Student: The target is a sporulation protein from Fictibacillus: MLKKCMSLFKLGQATIDLKLDSYELKPGENVNGFFLLKGRWMKQIIKRLECDLIVQNQEDKTERMIESVTTIYMSKELTPDGSIEIPMSYQLPDDLISSSPTVTYRLQTRLICDKSRCVDHDEITICG

The starting antibody Fv is: VH: EVQLVQSGAEVKKPGSSVKVSCKASGGTFNHYSFSWVRQAPGQGLEWMGVIIPSRDRTNYAQKFQGRVTITADESTSTAYMELSSLRSEDTAVYYCARDFLLLPYGGFVYWGQGTLVTVSS VL: NFMLTQPHSVSESPGKTVTISCTRSSGSINRLYLQWYQQRPGSAPTTVIYEGSNRFSGVPDRFSGSIDSSSNSASLTISGLKTEDEADYYCQSGDKSSKTVVFGGGTKLTVL

Computed backbone of the complex, before any changes:
Amino acid sequence: MLKKCMSLFKLGQATIDLKLDSYELKPGENVNGFFLLKGRWMKQIIKRLECDLIVQNQEDKTERMIESVTTIYMSKELTPDGSIEIPMSYQLPDDLISSSPTVTYRLQTRLICDKSRCVDHDEITICG
Amino acid sequence: EVQLVQSGAEVKKPGSSVKVSCKASGGTFNHYSFSWVRQAPGQGLEWMGVIIPSRDRTNYAQKFQGRVTITADESTSTAYMELSSLRSEDTAVYYCARDFLLLPYGGFVYWGQGTLVTVSS
Amino acid sequence: NFMLTQPHSVSESPGKTVTISCTRSSGSINRLYLQWYQQRPGSAPTTVIYEGSNRFSGVPDRFSGSIDSSSNSASLTISGLKTEDEADYYCQSGDKSSKTVVFGGGTKLTVL
Repeated sequence: MLKKCMSLFKLGQATIDLKLDSYELKPGENVNGFFLLKGRWMKQIIKRLECDLIVQNQEDKTERMIESVTTIYMSKELTPDGSIEIPMSYQLPDDLISSSPTVTYRLQTRLICDKSRCVDHDEITICG
Repeated sequence: EVQLVQSGAEVKKPGSSVKVSCKASGGTFNHYSFSWVRQAPGQGLEWMGVIIPSRDRTNYAQKFQGRVTITADESTSTAYMELSSLRSEDTAVYYCARDFLLLPYGGFVYWGQGTLVTVSS
Repeated sequence: NFMLTQPHSVSESPGKTVTISCTRSSGSINRLYLQWYQQRPGSAPTTVIYEGSNRFSGVPDRFSGSIDSSSNSASLTISGLKTEDEADYYCQSGDKSSKTVVFGGGTKLTVL
């Protein structure tokens, strides 16, 4: 265990993961997948889910939000050991440059609950 | 540090063409898009068009379609704007502007110093 | 294609707060494509606010930006006005579907 000082409340919080049908994509392509929200031993009320497309310049470590992929407002209880799948469909901008060692893309997903926030990062590769 | 350095002022006759250069430094040229914006004396800012060098794509404001040509040379990190069939109404300061990383229709973070083009008979 | 409408001029006293509006005529305002620039006479524009509400490096925190989706407008708010804030202010937005960039007509801020 790298860090024992994590609070037990963080270990009991929900998790969020984005599952894509493909992680190698082309500009302008429809991206399909789903968000997987999993409960832990703490009950939480989900308030919203935000997903954003981020580009990073590895030369200077700057990054920028290209656009919001989706924002979903809700008021749902996530029970212990429960899960929720939320479908996602998103059309990539058609003017993206290809991924390279110096230009990288990710989808950043934030799950905002009544007492916590979870973040997930999913790298994607823009081909061609 | 990011800099956009433009070519010097020009005086042109009606009917001629002008080509303004914009030398970019700081960062990888093909990571960005470059726009041209002009401002006539006492007037507001007017977007002319953009080039996305990595995609070899240009888009022009409708007002300038057919008269403006925007180009880029990656090897010299330079963007160019050529405006043809000049009229007295084209007298303006012409700015190049570098867009945010990979977002060509977004905001301009860095601006060139401007190039005054005077069109007079 | 769309227009961004700003008031032609606004004025306010030092120490007070001013708000400059920017209303999009058609299509929804997209925060990520909404910027504010300051331009002093004889100078190139400089970025004040990008992505609707983010201050550019070196911009005082008395400058703030916001979006009101219900009125399809953006606002630049300058609190604690100083005489050096006197300038022209432009909002700007892009539209990826139409592949265009539009500036507002500009607002002359006078600090009296």

Tutor: All the structures and binding effects we discuss are computed predictions, not measurements.

Student: Numbering sequentially along each chain, heavy (HC) and light (LC), what happens to binding with HC Leu101→His?

Tutor: It is predicted to stay roughly unchanged. In CDR-H3, leucine rests against target Val55 and Asn57, while histidine hydrogen-bonds to target Thr62 and leans on Arg64. The exchange seems even, so leucine stays.

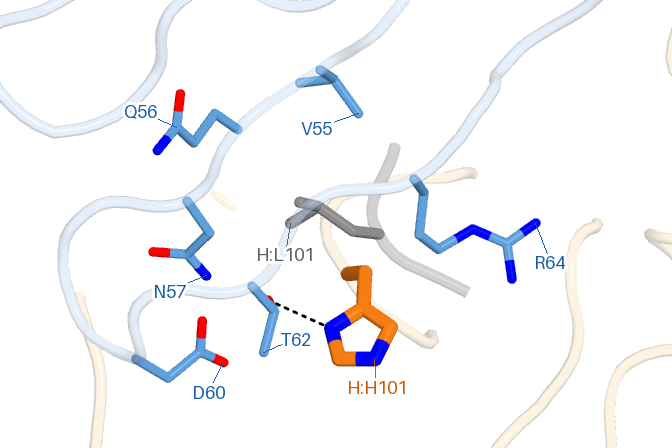
HC Leu101→His, with the old side chain gray, the new one orange, and target residues including Val55, Asn57, Thr62 and Arg64 blue. Here and below, any dashes link polar atoms that lie close in one sampled model; a bond that most other predictions lack is treated as absent in the text.

Student: What's the binding verdict on HC Leu103→Ile?

Tutor: Favorable: stronger predicted binding. Both side chains sit against target Arg64 and Ile66, but LC Tyr33 gains a hydrogen bond to that Ile66's backbone. Branching nearer the main chain may seat CDR-H3 differently. This becomes the best design so far.

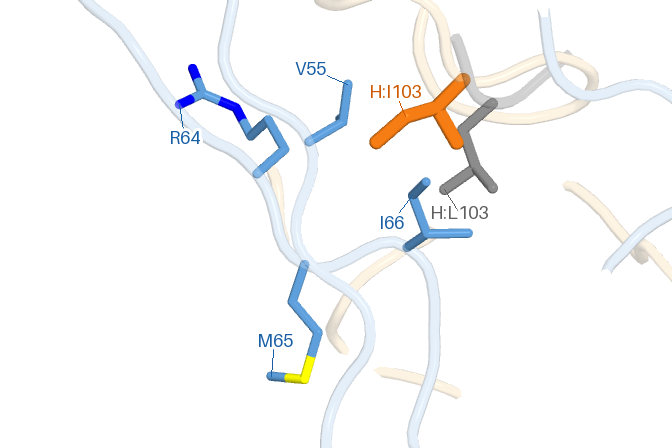
HC Leu103→Ile beside target Arg64 and Ile66.

Student: If we introduce HC Arg57→Lys and HC Ile103→Val, should we expect improvement?

Tutor: No, expect no meaningful change. The CDR-H2 arginine forms a salt bridge with target Asp94 and hydrogen-bonds to its backbone, whereas lysine only grazes it. The smaller valine keeps target Arg64 but loses Ile66. These losses don't explain the level result, and neither mutation is kept.

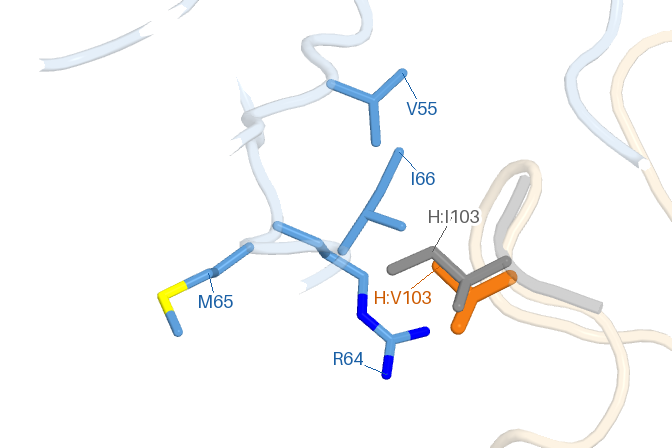
HC Ile103→Val beside target Arg64 and Ile66.

Student: After HC Asn30→Leu and HC Phe100→Asp, does binding go down or up?

Tutor: It goes down in the prediction. Either residue at CDR-H1 position 30 scarcely reaches target Ile97. In CDR-H3, aspartate replaces ring packing against target Arg64 with a salt bridge, and HC Arg57 gains one with target Asp95. However, the new aspartate lies near target Asp60, so repulsion may outweigh those gains. Neither mutation is isolated, and both are dropped.

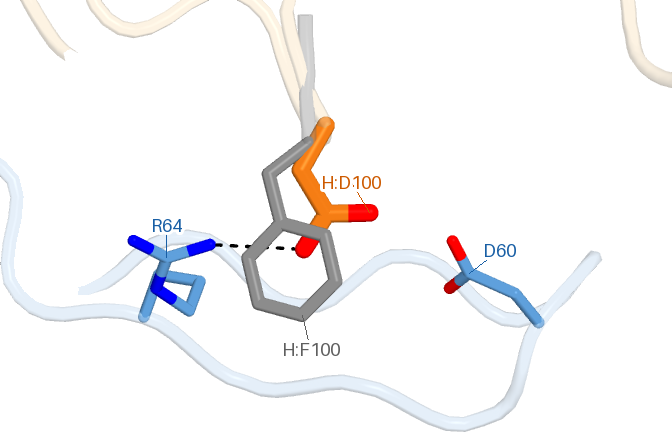
HC Phe100→Asp with target Asp60 and Arg64.

Student: What happens if we go with HC Ile52→Tyr and HC Arg55→Asn?

Tutor: Predicted binding gets much weaker. Both original CDR-H2 residues contact target Asp95, and the arginine also reaches Pro27 and hydrogen-bonds to the backbones of Leu96 and Gly128. The variant has no reliable pose, so crowding by tyrosine and asparagine's shorter reach are only guesses. The pair is discarded.

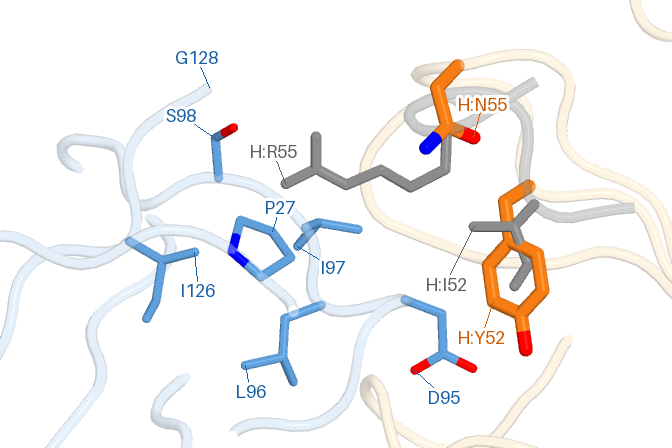
HC Ile52→Tyr and Arg55→Asn laid onto the earlier design's pose, near target Pro27, Asp95, Leu96 and Gly128.

Student: What's the verdict on LC Tyr50→Trp?

Tutor: Indifferent: no real change in modelled binding. This framework tyrosine just brushes target Arg64. The larger tryptophan lies against it, apparently to little benefit, so tyrosine remains.

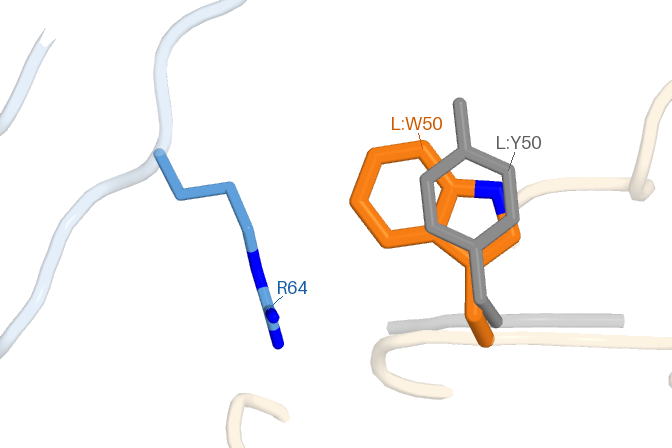
LC Tyr50→Trp beside target Arg64.

Student: With HC Ile52→Phe and LC Tyr33→Leu, should the binder improve?

Tutor: No, expect a decline. Phenylalanine loses most of isoleucine's contact with target Asp95, and leucine in CDR-L1 lacks the hydroxyl that bonds to the target's Ile66 backbone. Either loss could matter, despite a new hydrogen bond from HC Tyr105 to target Asp95. Neither mutation carries forward.

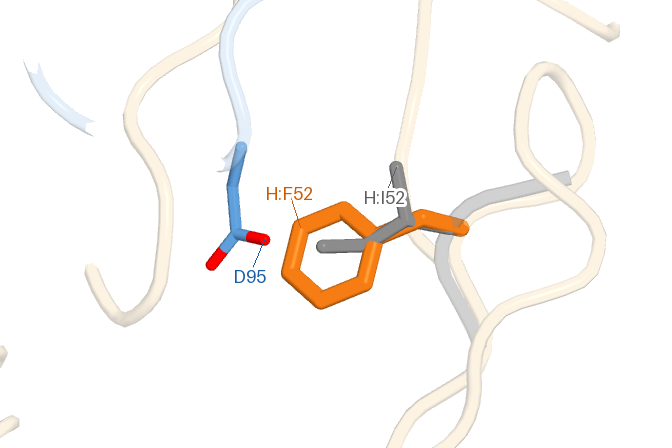
HC Ile52→Phe beside target Asp95.

Student: After HC Thr28→Pro and HC His31→Ser, which way does binding go?

Tutor: Sharply down, by prediction. In CDR-H1, threonine hydrogen-bonds to target Glu59 and histidine nestles against Ile97 and Val103. Proline cannot donate that bond and serine offers little surface, which may explain why no dependable pose emerges. Both are set aside.

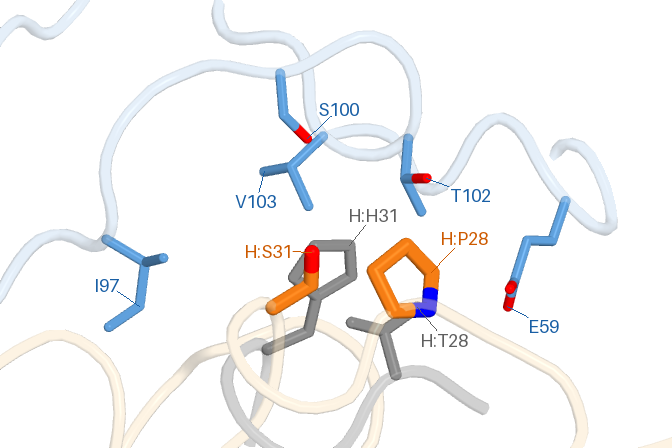
HC Thr28→Pro and His31→Ser with target Glu59, Ile97 and Val103.

Student: What happens with HC Thr28→Arg?

Tutor: Computed binding gets weaker. Arginine trades the hydrogen bond to target Glu59 for packing and a salt bridge, but HC His31 loses target Ile97. Accommodating the long side chain may disturb the loop despite the matching charges. Threonine stays.

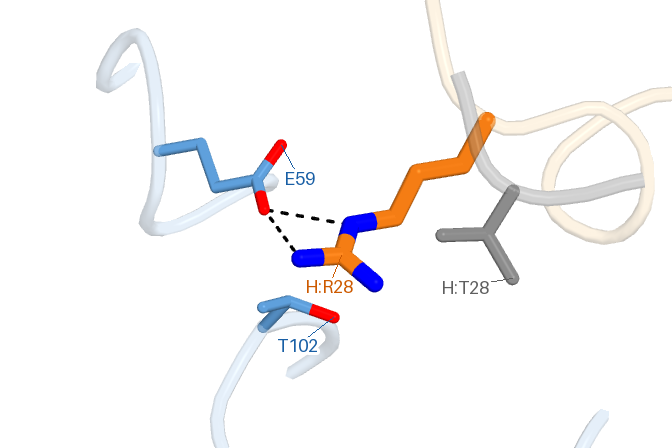
HC Thr28→Arg with target Glu59 and Thr102.

Student: What's the verdict on HC Arg57→Tyr with HC Phe100→Met?

Tutor: Very unfavorable: far weaker predicted binding, with no trustworthy pose. Tyrosine cannot reproduce arginine's salt bridge to target Asp94, and methionine lacks the flat ring that meets target Arg64. Either could contribute, and both are dropped.

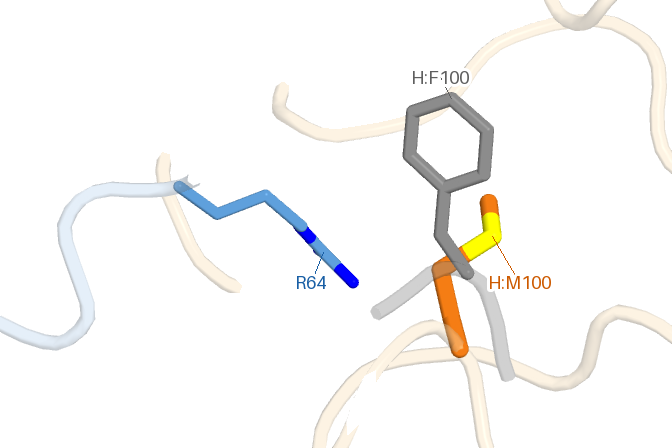
HC Phe100→Met beside target Arg64.

Student: If we introduce HC Ile52→Asn and HC Phe100→Asp, should we expect improvement?

Tutor: No, expect a steep decline. Hydrophobic side chains lying against target Asp95 and Arg64, respectively, become small polar ones. Lost packing is a plausible cause, but the variant's placement is too uncertain to read new contacts. The best design so far stands.

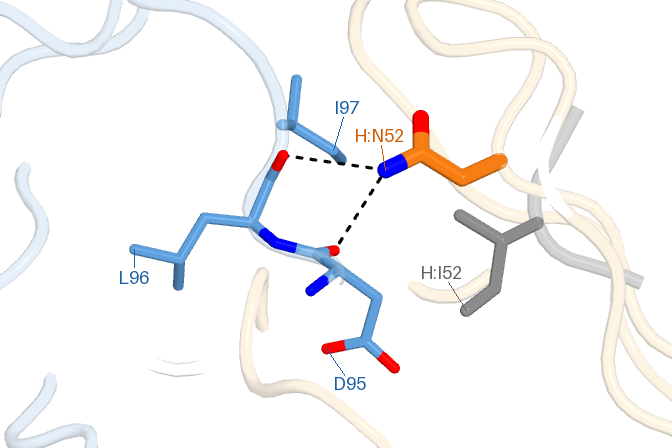
HC Ile52→Asn near target Asp95, Leu96 and Ile97.

Student: After HC His31→Arg, does binding go up or down?

Tutor: It is predicted to fall a long way, leaving no credible pose. Histidine sits against target Ile97 and Val103, a hydrophobic patch that probably accommodates a compact ring better than a long, charged chain. Histidine stays.

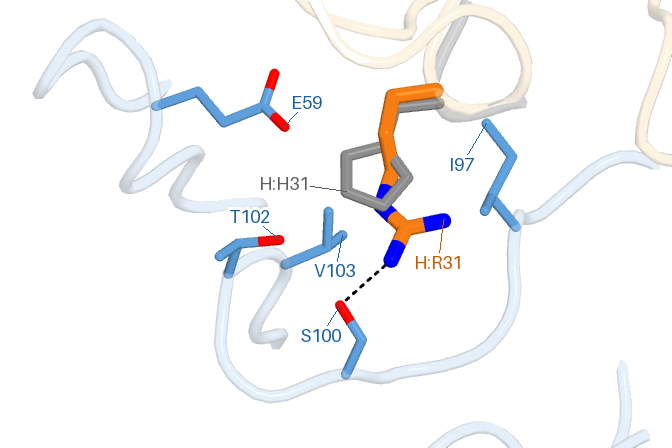
HC His31→Arg with target Glu59, Ile97 and Val103.

Student: What happens if we go with HC Ser33→Thr and HC Leu102→Pro?

Tutor: Predicted binding improves. Neither residue at CDR-H1 position 33 touches the target consistently. Proline keeps leucine's contacts with target Ile97 and Val103 and adds Val55, though HC His31 loses Ile97. Its ring may hold CDR-H3 in a shape that suits this patch. Both mutations enter the best design so far.

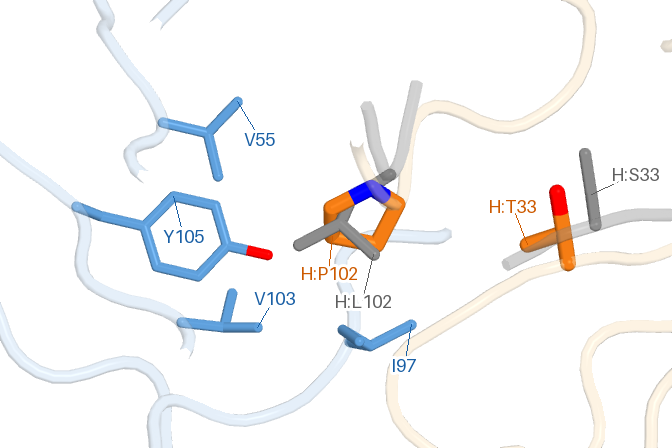
HC Leu102→Pro and Ser33→Thr with target Val55, Ile97 and Val103.

Student: What's the verdict on HC Pro102→Leu?

Tutor: Strongly unfavorable: much weaker modelled binding. Leucine retains target Ile97 but loses Val55 and Val103. HC Arg57 also loses its hydrogen bond to the target's Asp94 backbone, and HC Leu101 leaves target Glu63. Because HC Thr33 remains, this isolates proline's value in that background and suggests it helps position other contacts. Proline is kept.

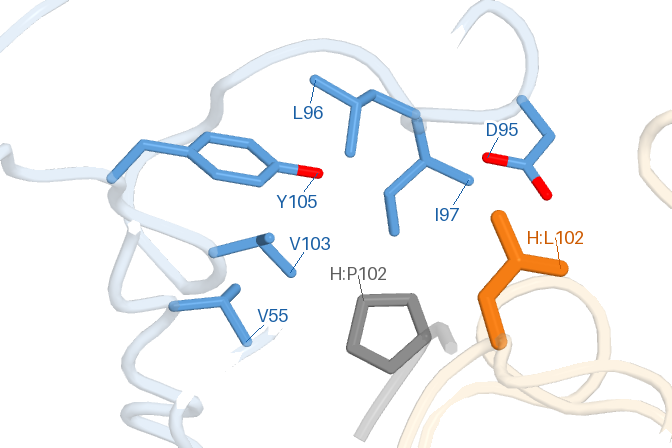
HC Pro102→Leu with target Val55, Ile97 and Val103.

Student: Should we expect improvement from HC Leu101→Tyr and LC Lys99→Arg?

Tutor: No, expect weaker binding. Leucine lies across target Val55, Gln56, Asn57, Glu63 and Arg64, while the bulkier tyrosine meets Ile97 instead. In CDR-L3, arginine preserves lysine's charge but not its salt bridge to target Asp94. Either change may be responsible, and neither is retained.

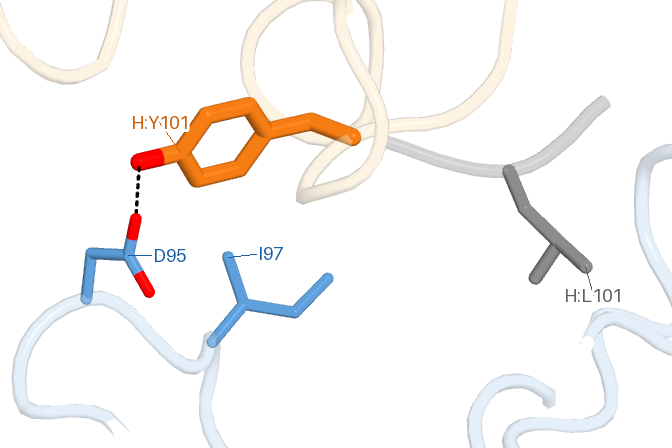
HC Leu101→Tyr, with the old binder laid onto the new pose, near target Asp95 and Ile97.

Student: After HC Arg55→Met and HC Ile103→Leu, does binding go down or up?

Tutor: It goes up in the prediction. Methionine settles against target Asp95, giving up arginine's contact with Pro27 and its bonds to the Leu96 and Gly128 backbones. Leucine keeps target Arg64 but loses Val55, which HC Pro102 also loses. Meanwhile, the LC Leu32 backbone gains a hydrogen bond to target Arg64. The contacts don't readily explain the gain, especially as isoleucine is favored in the earlier comparison. The pair carries forward.

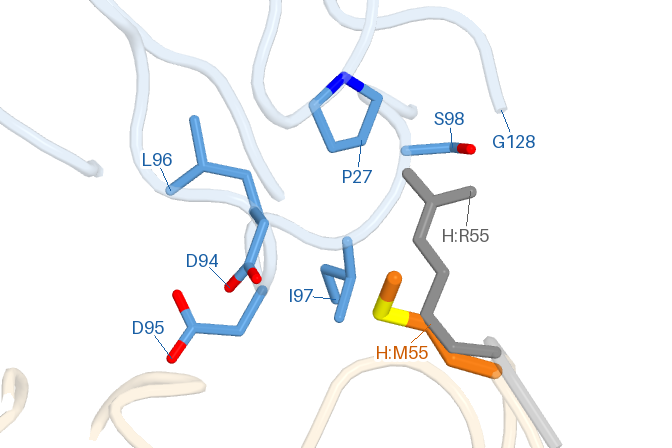
HC Arg55→Met with target Pro27, Asp95, Leu96 and Gly128.

Student: What happens with HC Ile52→Leu and LC Tyr33→Phe?

Tutor: Computed binding improves. Leucine fits against target Asp95, where isoleucine now only skims Asp95 and Ile97. Phenylalanine gives up tyrosine's packing and backbone hydrogen bond at target Ile66 and lies against Glu67. The pose shifts too: HC Thr28 and His31 gain hydrogen bonds to target Glu59, while that histidine loses target Ser100 and Val103, and HC Leu101 loses target Val55. The benefit may come from this reseating, and neither mutation can be credited alone. Both are kept.

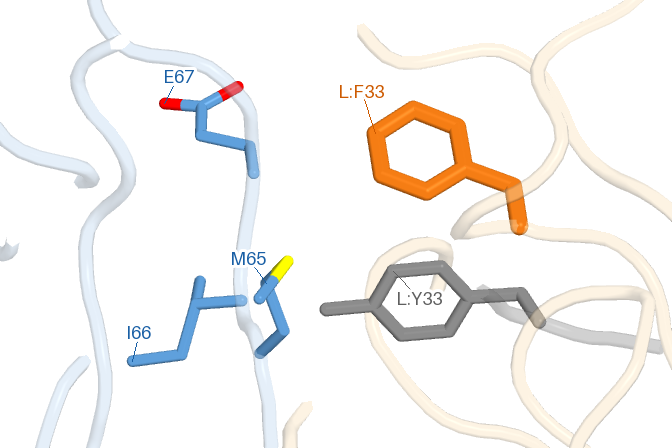
LC Tyr33→Phe with target Met65, Ile66 and Glu67.

Student: Which design is best overall?

Tutor: That last variant, which has a confidently modelled interface and is predicted to bind far better than the start. It carries HC Ser33→Thr, Ile52→Leu, Arg55→Met and Leu102→Pro, plus LC Tyr33→Phe: VH: EVQLVQSGAEVKKPGSSVKVSCKASGGTFNHYTFSWVRQAPGQGLEWMGVILPSMDRTNYAQKFQGRVTITADESTSTAYMELSSLRSEDTAVYYCARDFLPLPYGGFVYWGQGTLVTVSS VL: NFMLTQPHSVSESPGKTVTISCTRSSGSINRLFLQWYQQRPGSAPTTVIYEGSNRFSGVPDRFSGSIDSSSNSASLTISGLKTEDEADYYCQSGDKSSKTVVFGGGTKLTVL

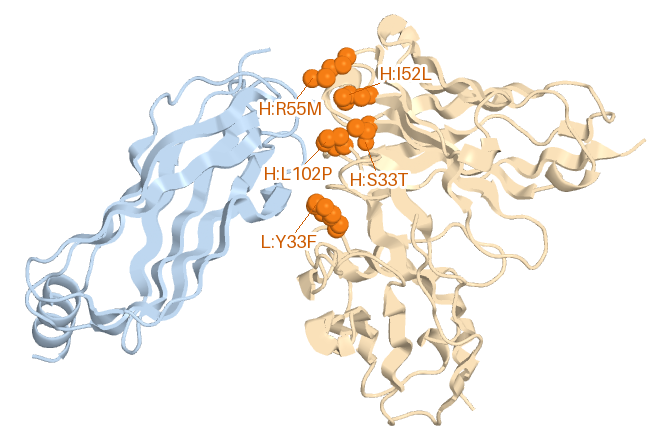
The final complex, with the target pale blue, the binder pale orange and side chains that differ from the start as orange spheres.

Student: What does this target want from a binder?

Tutor: The predictions favor a largely hydrophobic CDR-H3 surrounded by polar and charged partners. In the final pose, HC Phe100 covers target Val55, Asn57, Ile97 and Val103, HC Leu101 meets target Arg64 and Ile66, and HC Tyr105 meets target Ile66, Glu67 and Pro93. HC Pro102, now against target Asp95 and Leu96, is the retained mutation with the clearest individual support.

Around them, positive side chains match the target's acids: HC Arg57 with Asp94, LC Lys99 with Asp94 and Asp95, and LC Lys96 with Glu67. HC Asp99 and LC Glu51 pair with target Arg64, while HC Thr28, His31 and Tyr32 hydrogen-bond to target Glu59. Nonpolar HC Leu52, HC Met55 and LC Phe33 are also favored, though only on evidence from paired mutations.

The predictions argue against arginine at HC 28 or 31 and against restoring leucine at HC 102. Less certainly, since these come in pairs, they disfavor aromatics or asparagine at HC 52, tyrosine at HC 57 or 101, and losing the ring at HC 100 or LC 33. An added salt bridge does not guarantee better predicted binding, so weigh it against nearby like charges and the packing it displaces.